# A nanobody against the bacterial ribosomal protein uL22, one mutation at a time

The target is the large ribosomal subunit protein uL22 from bacteria.

Target sequence: MEAKAKFTYIRQSPRKLRLVVDLVRGKGVQEALDCLKFQRKVGAVDVSKLIRSAVANALQKGGARADRLFVKTIMVDQAAIMKRFMPRAKGSASSIQKKLSHMTVVLDERI

Starting nanobody, with residues counted straight along the chain: QVQLQESGGGLVQPGGSLRLSCAASGTISRNDHMGWYRQAPGKERELVASIFKFDIAVYAESVEGRFTISRDNVKNTLYLQMNSLKPEDTAMYYCRDDYSESWGQGTQVTVSS

Structure prediction before any mutation:
């Protein structure tokens, strides 16, 4: 049985998050969480929280066994870009763009 | 077979604290994934907290920030520290060992003025 979680508007770029999610795609939940615990990247915290949210959802659904859960699908999408304006001389302004991300995880049970 | 016995339940006022214990005995080959569940009258049993290897914890949204799951592998005992208790936390609390799929008998927690 599948369990899902989605976090939106994460303040980390999609490129940085994709490097982290690639480390855990297809892994058992225990192995994934262990891997993320020892990562020193800020994106690892966000991915870990996402997986933990999905694990909680899976365990709510009638006692799925935690040792059978694995990361079936995990993906990162670009969210709306957060813009900042920097005043310039000559009456122009420039924008500084910071990419935000959405993440989605799907867990399933292995036999 | 793993045998689980919960203790530490009781009557407590809103805002109070309790610490539940779950002693594991019998054939204990793996206690890597254990958890606390609860069931209020007329409701389905629901997850409260689960613990993985290296004490990585997962919590239900309704209790996160208020409850802490932990364990002592020397004593084979699982704990649930419950702070800032609310009337909606009133339920029978059960300990579960994931590997053996064993449940304890439960301990009653009642939060009432």
């Amino acid at each position: 049985m599948e369990a899902k979680a989605k976090f939106t508007y994460i303040r980390q770029s999609p490129r940085k998050l994709r490097l982290v999610v690639d480390l855990v795609r297809g892994k058992g939940v225990q192995e994934a969480l262990d891997c993320l615990k020892f990562q020193r990247k800020v994106g690892a915290v966000d991915v870990s929280k996402l997986i933990r949210s999905a694990v909680a959802n899976a365990l709510q659904k009638g006692g799925a066994r935690a040792d059978r859960l694995f990361v079936k699908t995990i993906m990162v999408d670009q969210a709306a870009i957060m813009k900042r304006f920097m005043p310039r001389a000559k009456g122009s302004a420039s924008s500084i763009q910071k990419k935000l991300s959405h993440m989605t995880v799907v867990l399933d049970e292995r036999i | 077979q793993v045998q689980l016995q919960e203790s530490g339940g009781g009557l407590v006022q809103p805002g109070g604290s309790l610490r539940l214990s779950c002693a594991a005995s019998g054939t204990i080959s793996r206690n890597d994934h254990m958890g606390w569940y609860r069931q209020a009258p007329g409701k389905e049993r629901e997850l409260v907290a689960s613990i993985f290897k290296f004490d990585i914890a997962v919590y239900a949204e309704s209790v996160e920030g208020r409850f802490t799951i932990s364990r002592d592998n020397v004593k084979n005992t699982l704990y649930l520290q419950m702070n800032s208790l609310k009337p909606e936390d009133t339920a029978m609390y059960y300990c579960r060992d994931d590997y053996s799929e064993s449940w304890g008998q439960g301990t009653q927690v009642t939060v009432s003025s």

Structures and binding outcomes here are all computed: they are a prediction model's presumably reasonable guesses, and nothing was measured.

1. Is binding gained or reduced with F54R? In the starting nanobody, Phe54 sits in CDR2, packing against the target's Asp34 and making a backbone hydrogen bond to its Lys37. Gained, according to the prediction, so this mutant becomes the best design so far. Arg54 forms a salt bridge with Asp34, although the Lys37 hydrogen bond is no longer seen. A positive side chain probably suits this acidic neighbor better than an aromatic ring does.

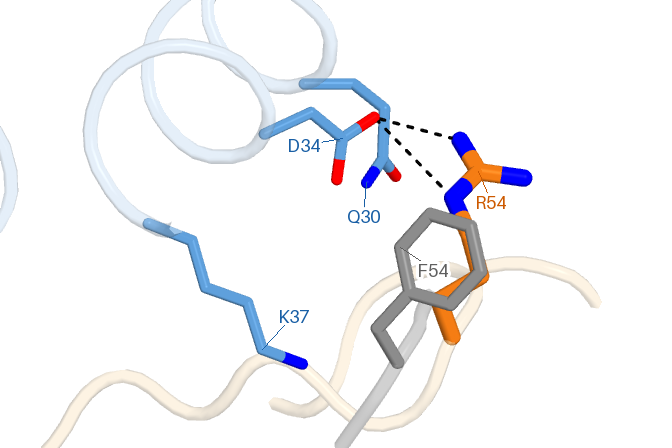
F54R in close-up, with the old side chain in gray, the new one in orange and the target's Gln30, Asp34 and Lys37 in blue. In every panel, a dashed line is a polar contact in that particular model; the discussion ignores those that don't recur across predictions.

2. Would D98N disrupt binding to the target? Asp98, in CDR3, packs on the target's Arg65 and Ala66 and hydrogen-bonds to the backbone of Ala66, but its negative charge lies close to that of Asp67. Yes, binding is predicted to weaken, and the F54R design stays the best so far. Asn98 hydrogen-bonds to the backbone of Ala64 instead and loses its packing on Arg65 and Ala66. That lost contact may outweigh any relief from the like charges.

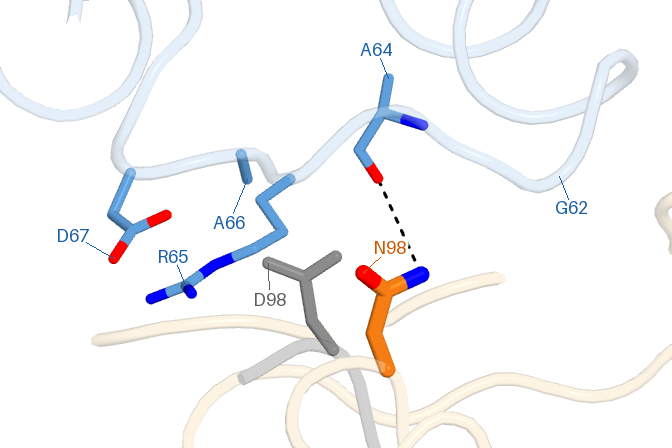
D98N in close-up, with the target's Gly62, Ala64, Arg65, Ala66 and Asp67.

3. Pick the right word for the S50D variant's binding: stronger or weaker? Ser50, in CDR2, only grazes the target's Leu59. Weaker, the model predicts, and the mutation is dropped. Asp50 packs more fully on Leu59, while the binder's Leu47 loses its packing on Gln60 and Asp98 loses its packing on Ala66. A charged side chain is likely a poor partner for greasy leucine.

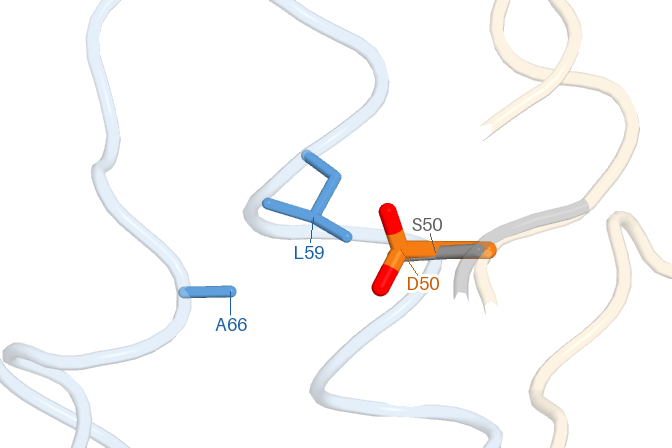
S50D in close-up, with the target's Leu59 and Ala66.

4. I'd welcome your opinion on whether S29F, A57P and D98N together push the affinity of the binder up or down. Ser29, in CDR1, has no steady contact with the target. Ala57, in CDR2, makes a backbone hydrogen bond to Arg52, and Asp98 has the contacts described above. Up, by prediction, and the triple mutant becomes the best design so far. Phe29 still touches nothing steadily, and Pro57 keeps the hydrogen bond. Asn98 now packs on Arg65 and Ala66 and hydrogen-bonds to the backbones of Ala64 and Ala66. D98N lost on its own, so its value seems to depend on its surroundings, but the trial can't say which partner matters.

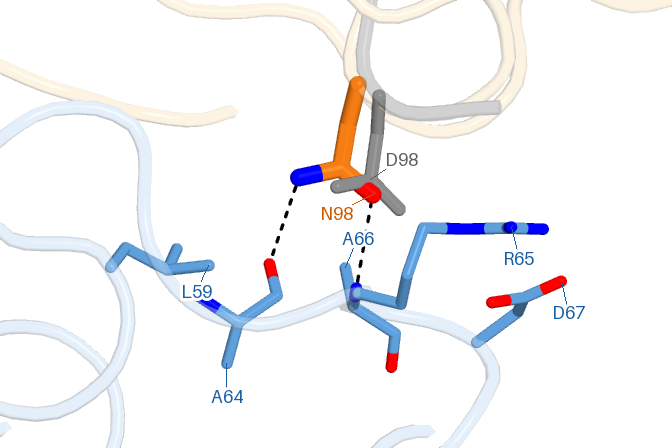
D98N in close-up, with the target's Leu59, Ala64, Arg65, Ala66 and Asp67.

5. Any binding benefit from F52Y with Y99R? Phe52, in CDR2, packs on the target's Val29, Gln30, Val55, Leu59 and Ala66, a largely greasy patch. Tyr99, in CDR3, lightly touches Arg65 and Asp67. None: the pair is predicted to be a large liability, and it is not kept. The model can't place this mutant with confidence, so there are no new contacts to read. Tyrosine's added hydroxyl may sit badly in the greasy patch, and Arg99 would bring a positive charge near Arg65, but the two effects can't be separated.

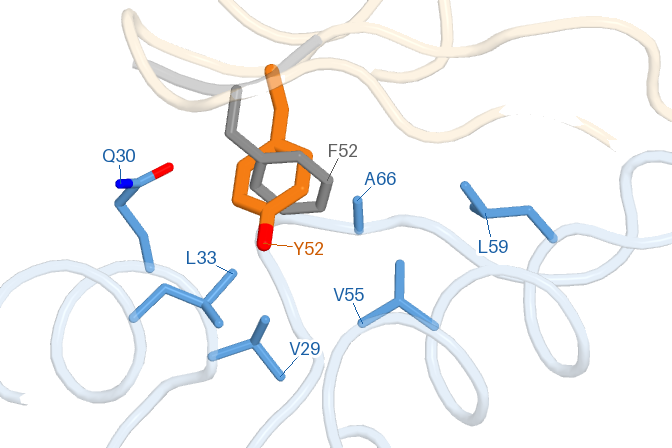
F52Y in close-up, with the target's Val29, Gln30, Leu33, Val55, Leu59 and Ala66.

6. Describe how the variant with F52Y and Y99D binds the target compared with the best design so far. Phe52 and Tyr99 start from the same contacts as before, but position 99 now receives a negative charge. It is predicted to bind far more weakly, and the best design stands. Again the model offers no trustworthy placement. Since F52Y fares badly beside either charge, it is the natural suspect, though it has not been tried alone.

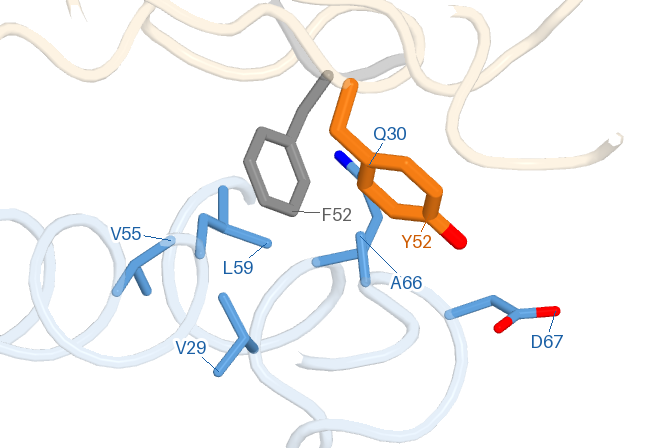
F52Y laid onto the earlier design's pose, with the target's Val29, Gln30, Val55, Leu59, Ala66 and Asp67.

7. Is binding gained or reduced with I56L, Y59F and R96S? Ile56, in CDR2, packs on the target's Leu33 and Asp34. Tyr59, also in CDR2, just reaches Ala56, while Arg96, in CDR3, packs on Gly62 and hydrogen-bonds to its backbone. Reduced, and by a wide margin in the prediction, so all three are set aside. The pose is too uncertain to show what replaced those contacts. Ser96 is too short to reach as far as arginine, which may contribute, but no single mutation can be blamed.

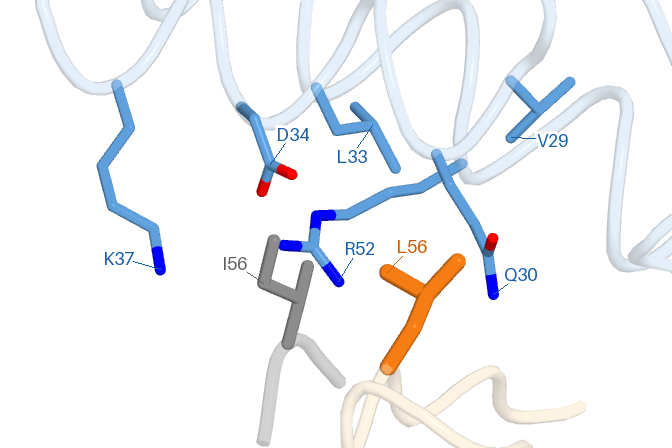
I56L in close-up, with the target's Val29, Gln30, Leu33, Asp34, Lys37 and Arg52.

8. Would K53T disrupt binding to the target? Lys53, in CDR2, packs on the target's Gln30 and makes a backbone hydrogen bond to it. Yes, severely, by the model's estimate, and lysine stays. Thr53 keeps the backbone hydrogen bond but loses the packing. Threonine is shorter and uncharged, so the loss of lysine's reach or charge is a plausible cause.

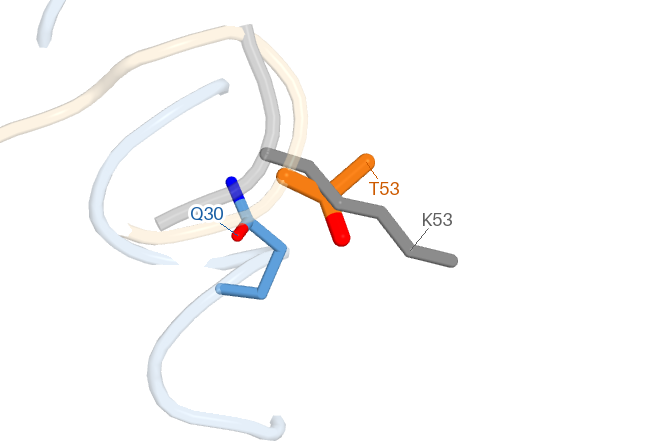
K53T in close-up, with the target's Gln30.

9. Pick the right word for the binding of the H33V and Y99N variant: stronger or weaker? His33, in CDR1, packs on the target's Ala66 and Asp67, and Tyr99 lightly touches Arg65 and Asp67. Stronger, in the prediction, and this double mutant becomes the best design so far. Val33 packs on Ala66 alone, and Asn99 keeps the light touches. Nearby, the binder's Glu101 packs on Arg65 and forms a salt bridge with it. A small, greasy valine plausibly suits Ala66, but the two mutations share the credit.

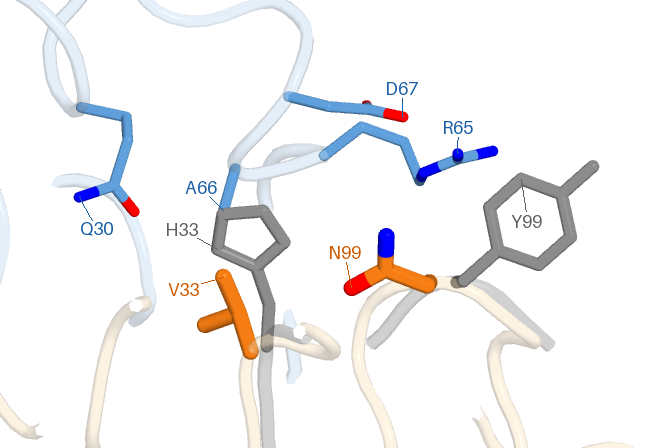
H33V and Y99N in close-up, with the target's Gln30, Arg65, Ala66 and Asp67.

10. I'd welcome your opinion on whether K53R pushes the affinity of the binder up or down. Lys53 still packs on the target's Gln30 and holds it with a backbone hydrogen bond. Neither direction, it seems from the prediction, so the best design is unchanged. Arg53 keeps both contacts and adds a salt bridge with Asp34. The binder's Arg54 already pairs with that aspartate, so a second positive partner may add little.

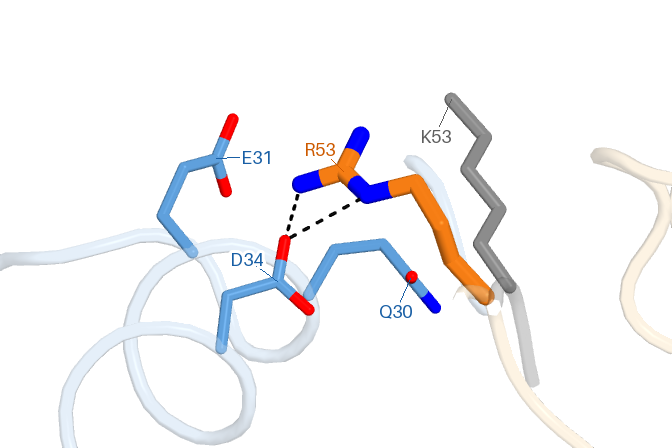
K53R in close-up, with the target's Gln30, Glu31 and Asp34.

11. Any binding benefit from K53R, R54G and N98D combined? Lys53 holds Gln30, Arg54 has its salt bridge with Asp34 and a backbone hydrogen bond to Lys37, and Asn98 hydrogen-bonds to the backbones of Ala64 and Ala66. None: binding is predicted to be weaker, and the trio is not kept. Arg53 takes up a salt bridge with Asp34, Gly54 keeps only the backbone hydrogen bond, and Asp98 loses the one to Ala64. K53R was neutral alone, so the harm probably comes from R54G, N98D or both.

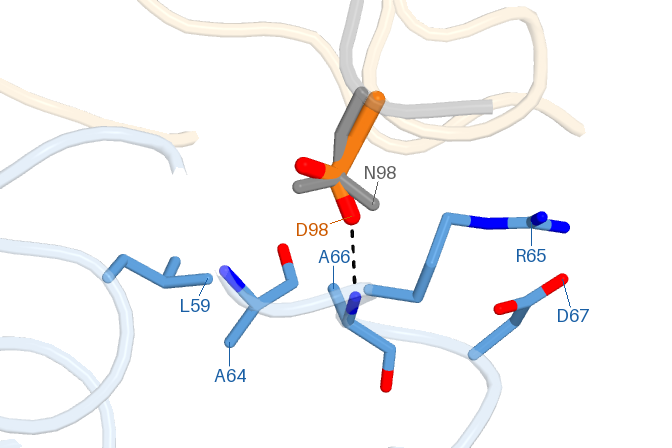
N98D in close-up, with the target's Leu59, Ala64, Arg65, Ala66 and Asp67.

12. Describe how the variant with I28D and N99Y binds the target compared with the best design so far. Ile28, in CDR1, has no steady contact, and Asn99 only brushes Arg65 and Asp67. It is predicted to bind about equally well, so nothing is carried forward. Asp28 remains clear of the target. Tyr99 packs on Asp67, while the binder's Glu101 loses its salt bridge with Arg65, and the two changes may offset each other.

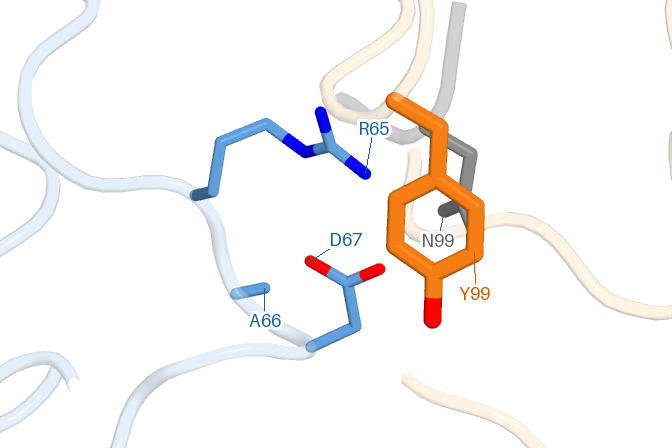
N99Y in close-up, with the target's Arg65, Ala66 and Asp67.

13. Is binding gained or reduced with K53S? Lys53 has its packing and backbone hydrogen bond at Gln30 to lose. Reduced, says the prediction, and lysine stays. Ser53 gives up both contacts and hydrogen-bonds to Asp34 instead. Serine is small and neutral, so it probably can't replace what the long, positive lysine offers here.

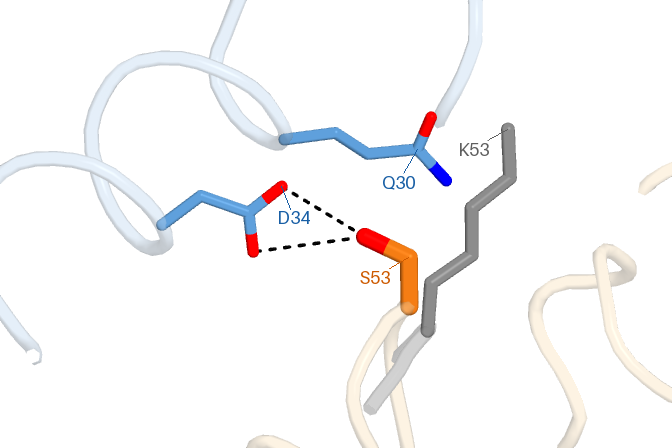
K53S in close-up, with the target's Gln30 and Asp34.

14. Would F52M, I56F and R96S disrupt binding to the target? Phe52 covers the greasy patch around Val29, Val55, Leu59 and Ala66, Ile56 packs on Leu33 and Lys37, and Arg96 holds Gly62. Yes, badly, in the model's view, and the best design stands. Met52 only skims the patch and Ser96 has no steady contact, although Phe56 packs on Leu33, Asp34 and Lys37. Losing the aromatic ring at 52 may matter most, but the trial doesn't isolate it.

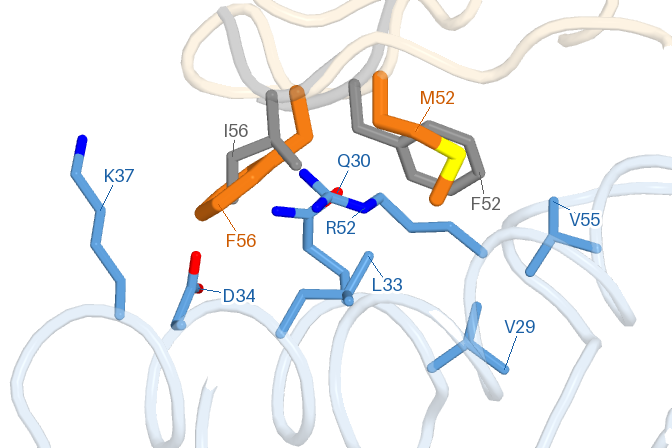
F52M and I56F in close-up, with the target's Val29, Gln30, Leu33, Asp34, Lys37, Arg52 and Val55.

15. Pick the right word for the N99D variant's binding: stronger or weaker? Asn99 makes only light contact with Arg65 and Asp67. Neither; the prediction puts it about equal, and the best design is unchanged. Asp99 places a negative charge near that of Asp67, and the binder's Asn98 loses its packing on Arg65. Both changes look unfavorable, so the contacts don't explain the even result.

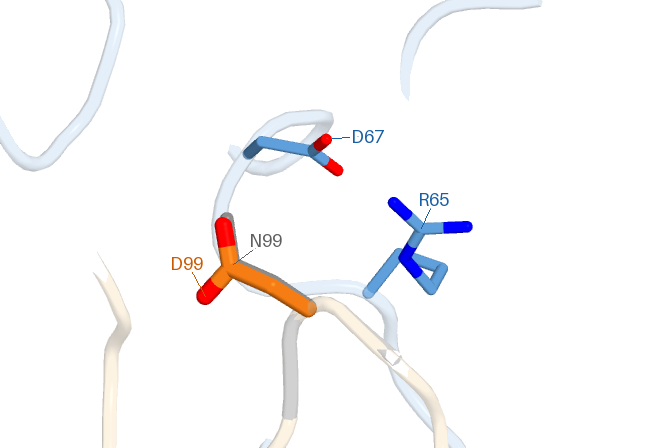
N99D in close-up, with the target's Arg65 and Asp67.

16. I'd welcome your opinion on whether N98V pushes the affinity of the binder up or down. Asn98 hydrogen-bonds to the backbones of Ala64 and Ala66 and packs on Arg65 and Ala66. Down, by prediction, and asparagine stays. Val98 barely meets the target, and although the neighboring Asn99 now hydrogen-bonds to the backbones of Ala66 and Asp67, Glu101 loses its salt bridge with Arg65. Valine's side chain can't form hydrogen bonds, which likely hurts beside exposed backbone.

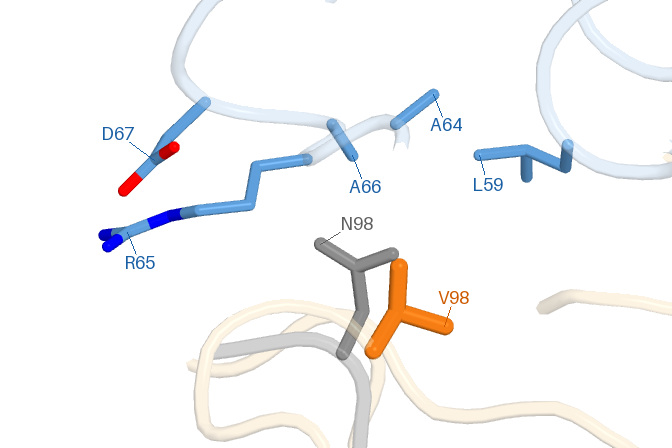
N98V in close-up, with the target's Leu59, Ala64, Arg65, Ala66 and Asp67.

17. Any binding benefit from F52L, V58I and N98L? Phe52 fills the greasy patch, Val58, in CDR2, packs on Arg52, Val55 and Ala56, and Asn98 has its backbone hydrogen bonds. None; it's predicted to be a large liability, and the best design stands. Leu52 barely touches its surroundings, Ile58 keeps valine's contacts, and Leu98 packs on Leu59 without the hydrogen bonds. The losses at 52 and 98 are the likelier causes, though they can't be separated.

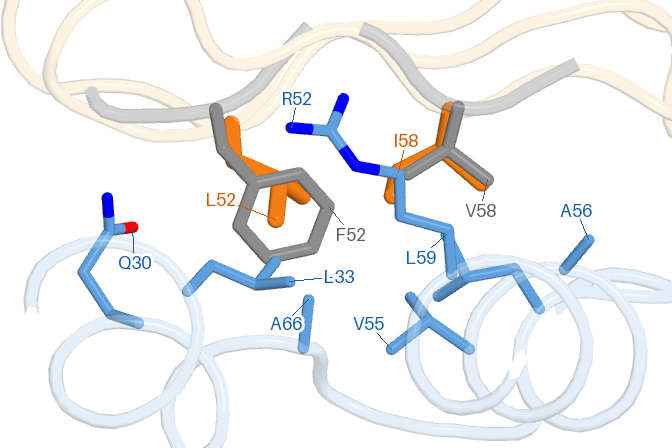
F52L and V58I in close-up, with the target's Gln30, Leu33, Arg52, Val55, Ala56, Leu59 and Ala66.

18. Describe how the K53H variant binds the target compared with the best design so far. Lys53 again starts with its packing and backbone hydrogen bond at Gln30. It is predicted to bind more weakly, so lysine stays. His53 keeps both contacts, so they don't explain the result. Histidine is shorter and usually mostly uncharged at neutral pH, which may be the difference.

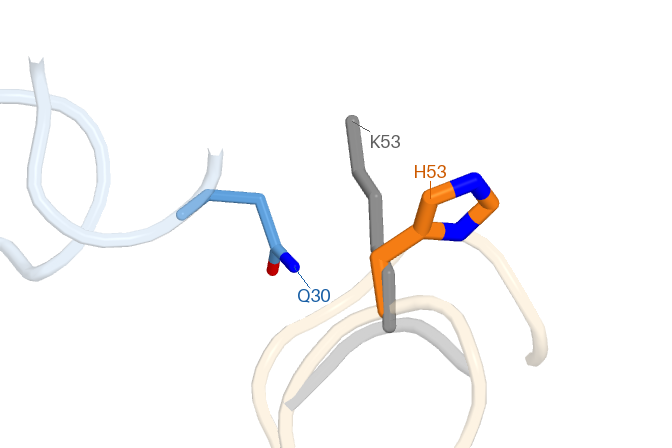
K53H in close-up, with the target's Gln30.

19. Is binding gained or reduced with R96H? Arg96 packs on Gly62 and hydrogen-bonds to its backbone. Neither; it's predicted to be unchanged, and arginine stays. His96 has no steady contact, and the binder's Tyr37 and Glu44 lose their packing on Lys61. The contacts suggest a cost that the prediction doesn't show.

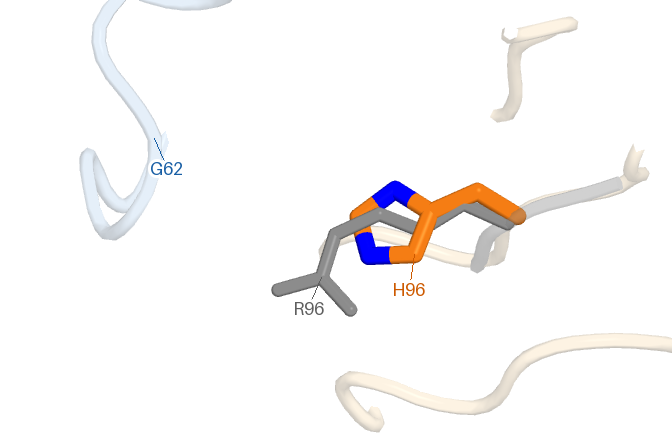
R96H in close-up, with the target's Gly62.

The overall best is therefore the H33V and Y99N mutant, which also carries F54R, S29F, A57P and D98N. It is predicted to bind far better than the starting nanobody.

Final sequence: QVQLQESGGGLVQPGGSLRLSCAASGTIFRNDVMGWYRQAPGKERELVASIFKRDIPVYAESVEGRFTISRDNVKNTLYLQMNSLKPEDTAMYYCRDNNSESWGQGTQVTVSS

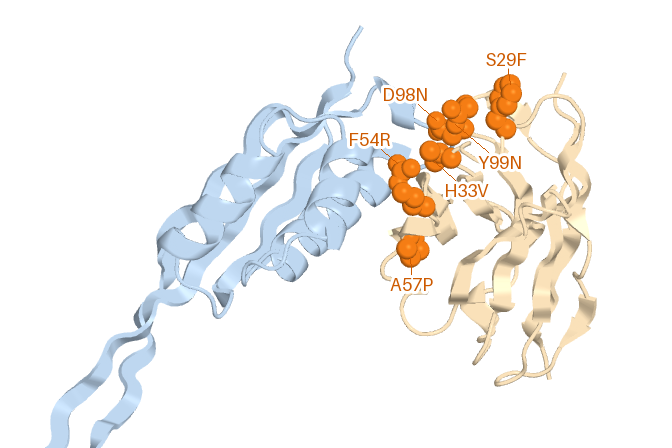
The whole final complex, with the target in pale blue, the binder in pale orange and the side chains that differ from the start as orange spheres.

What does this target want from a binder? The predictions favor a large aromatic residue, phenylalanine, at binder position 52, against the target's Val29, Val55, Leu59 and Ala66. Tyrosine, methionine and leucine there all came with heavy losses, though always alongside other mutations. Position 53 has the clearest evidence: lysine and arginine do equally well, while threonine, serine and histidine each lose alone, so a long, positive side chain seems best. Next to it, arginine at 54 suits the acidic Asp34 better than phenylalanine does.

Position 98 favors a polar side chain that can hydrogen-bond to the backbone around Ala64 and Ala66. Asparagine works in the final design, but its advantage over aspartate depends on context, and valine is worse. Small, greasy valine at 33 looks suitable against Ala66, although it arrived together with Y99N. Position 99 appears tolerant, and histidine can replace arginine at 96 without a predicted cost.

The things to avoid are an acidic residue at 50, beside Leu59, short or uncharged side chains at 53, and giving up the aromatic ring at 52.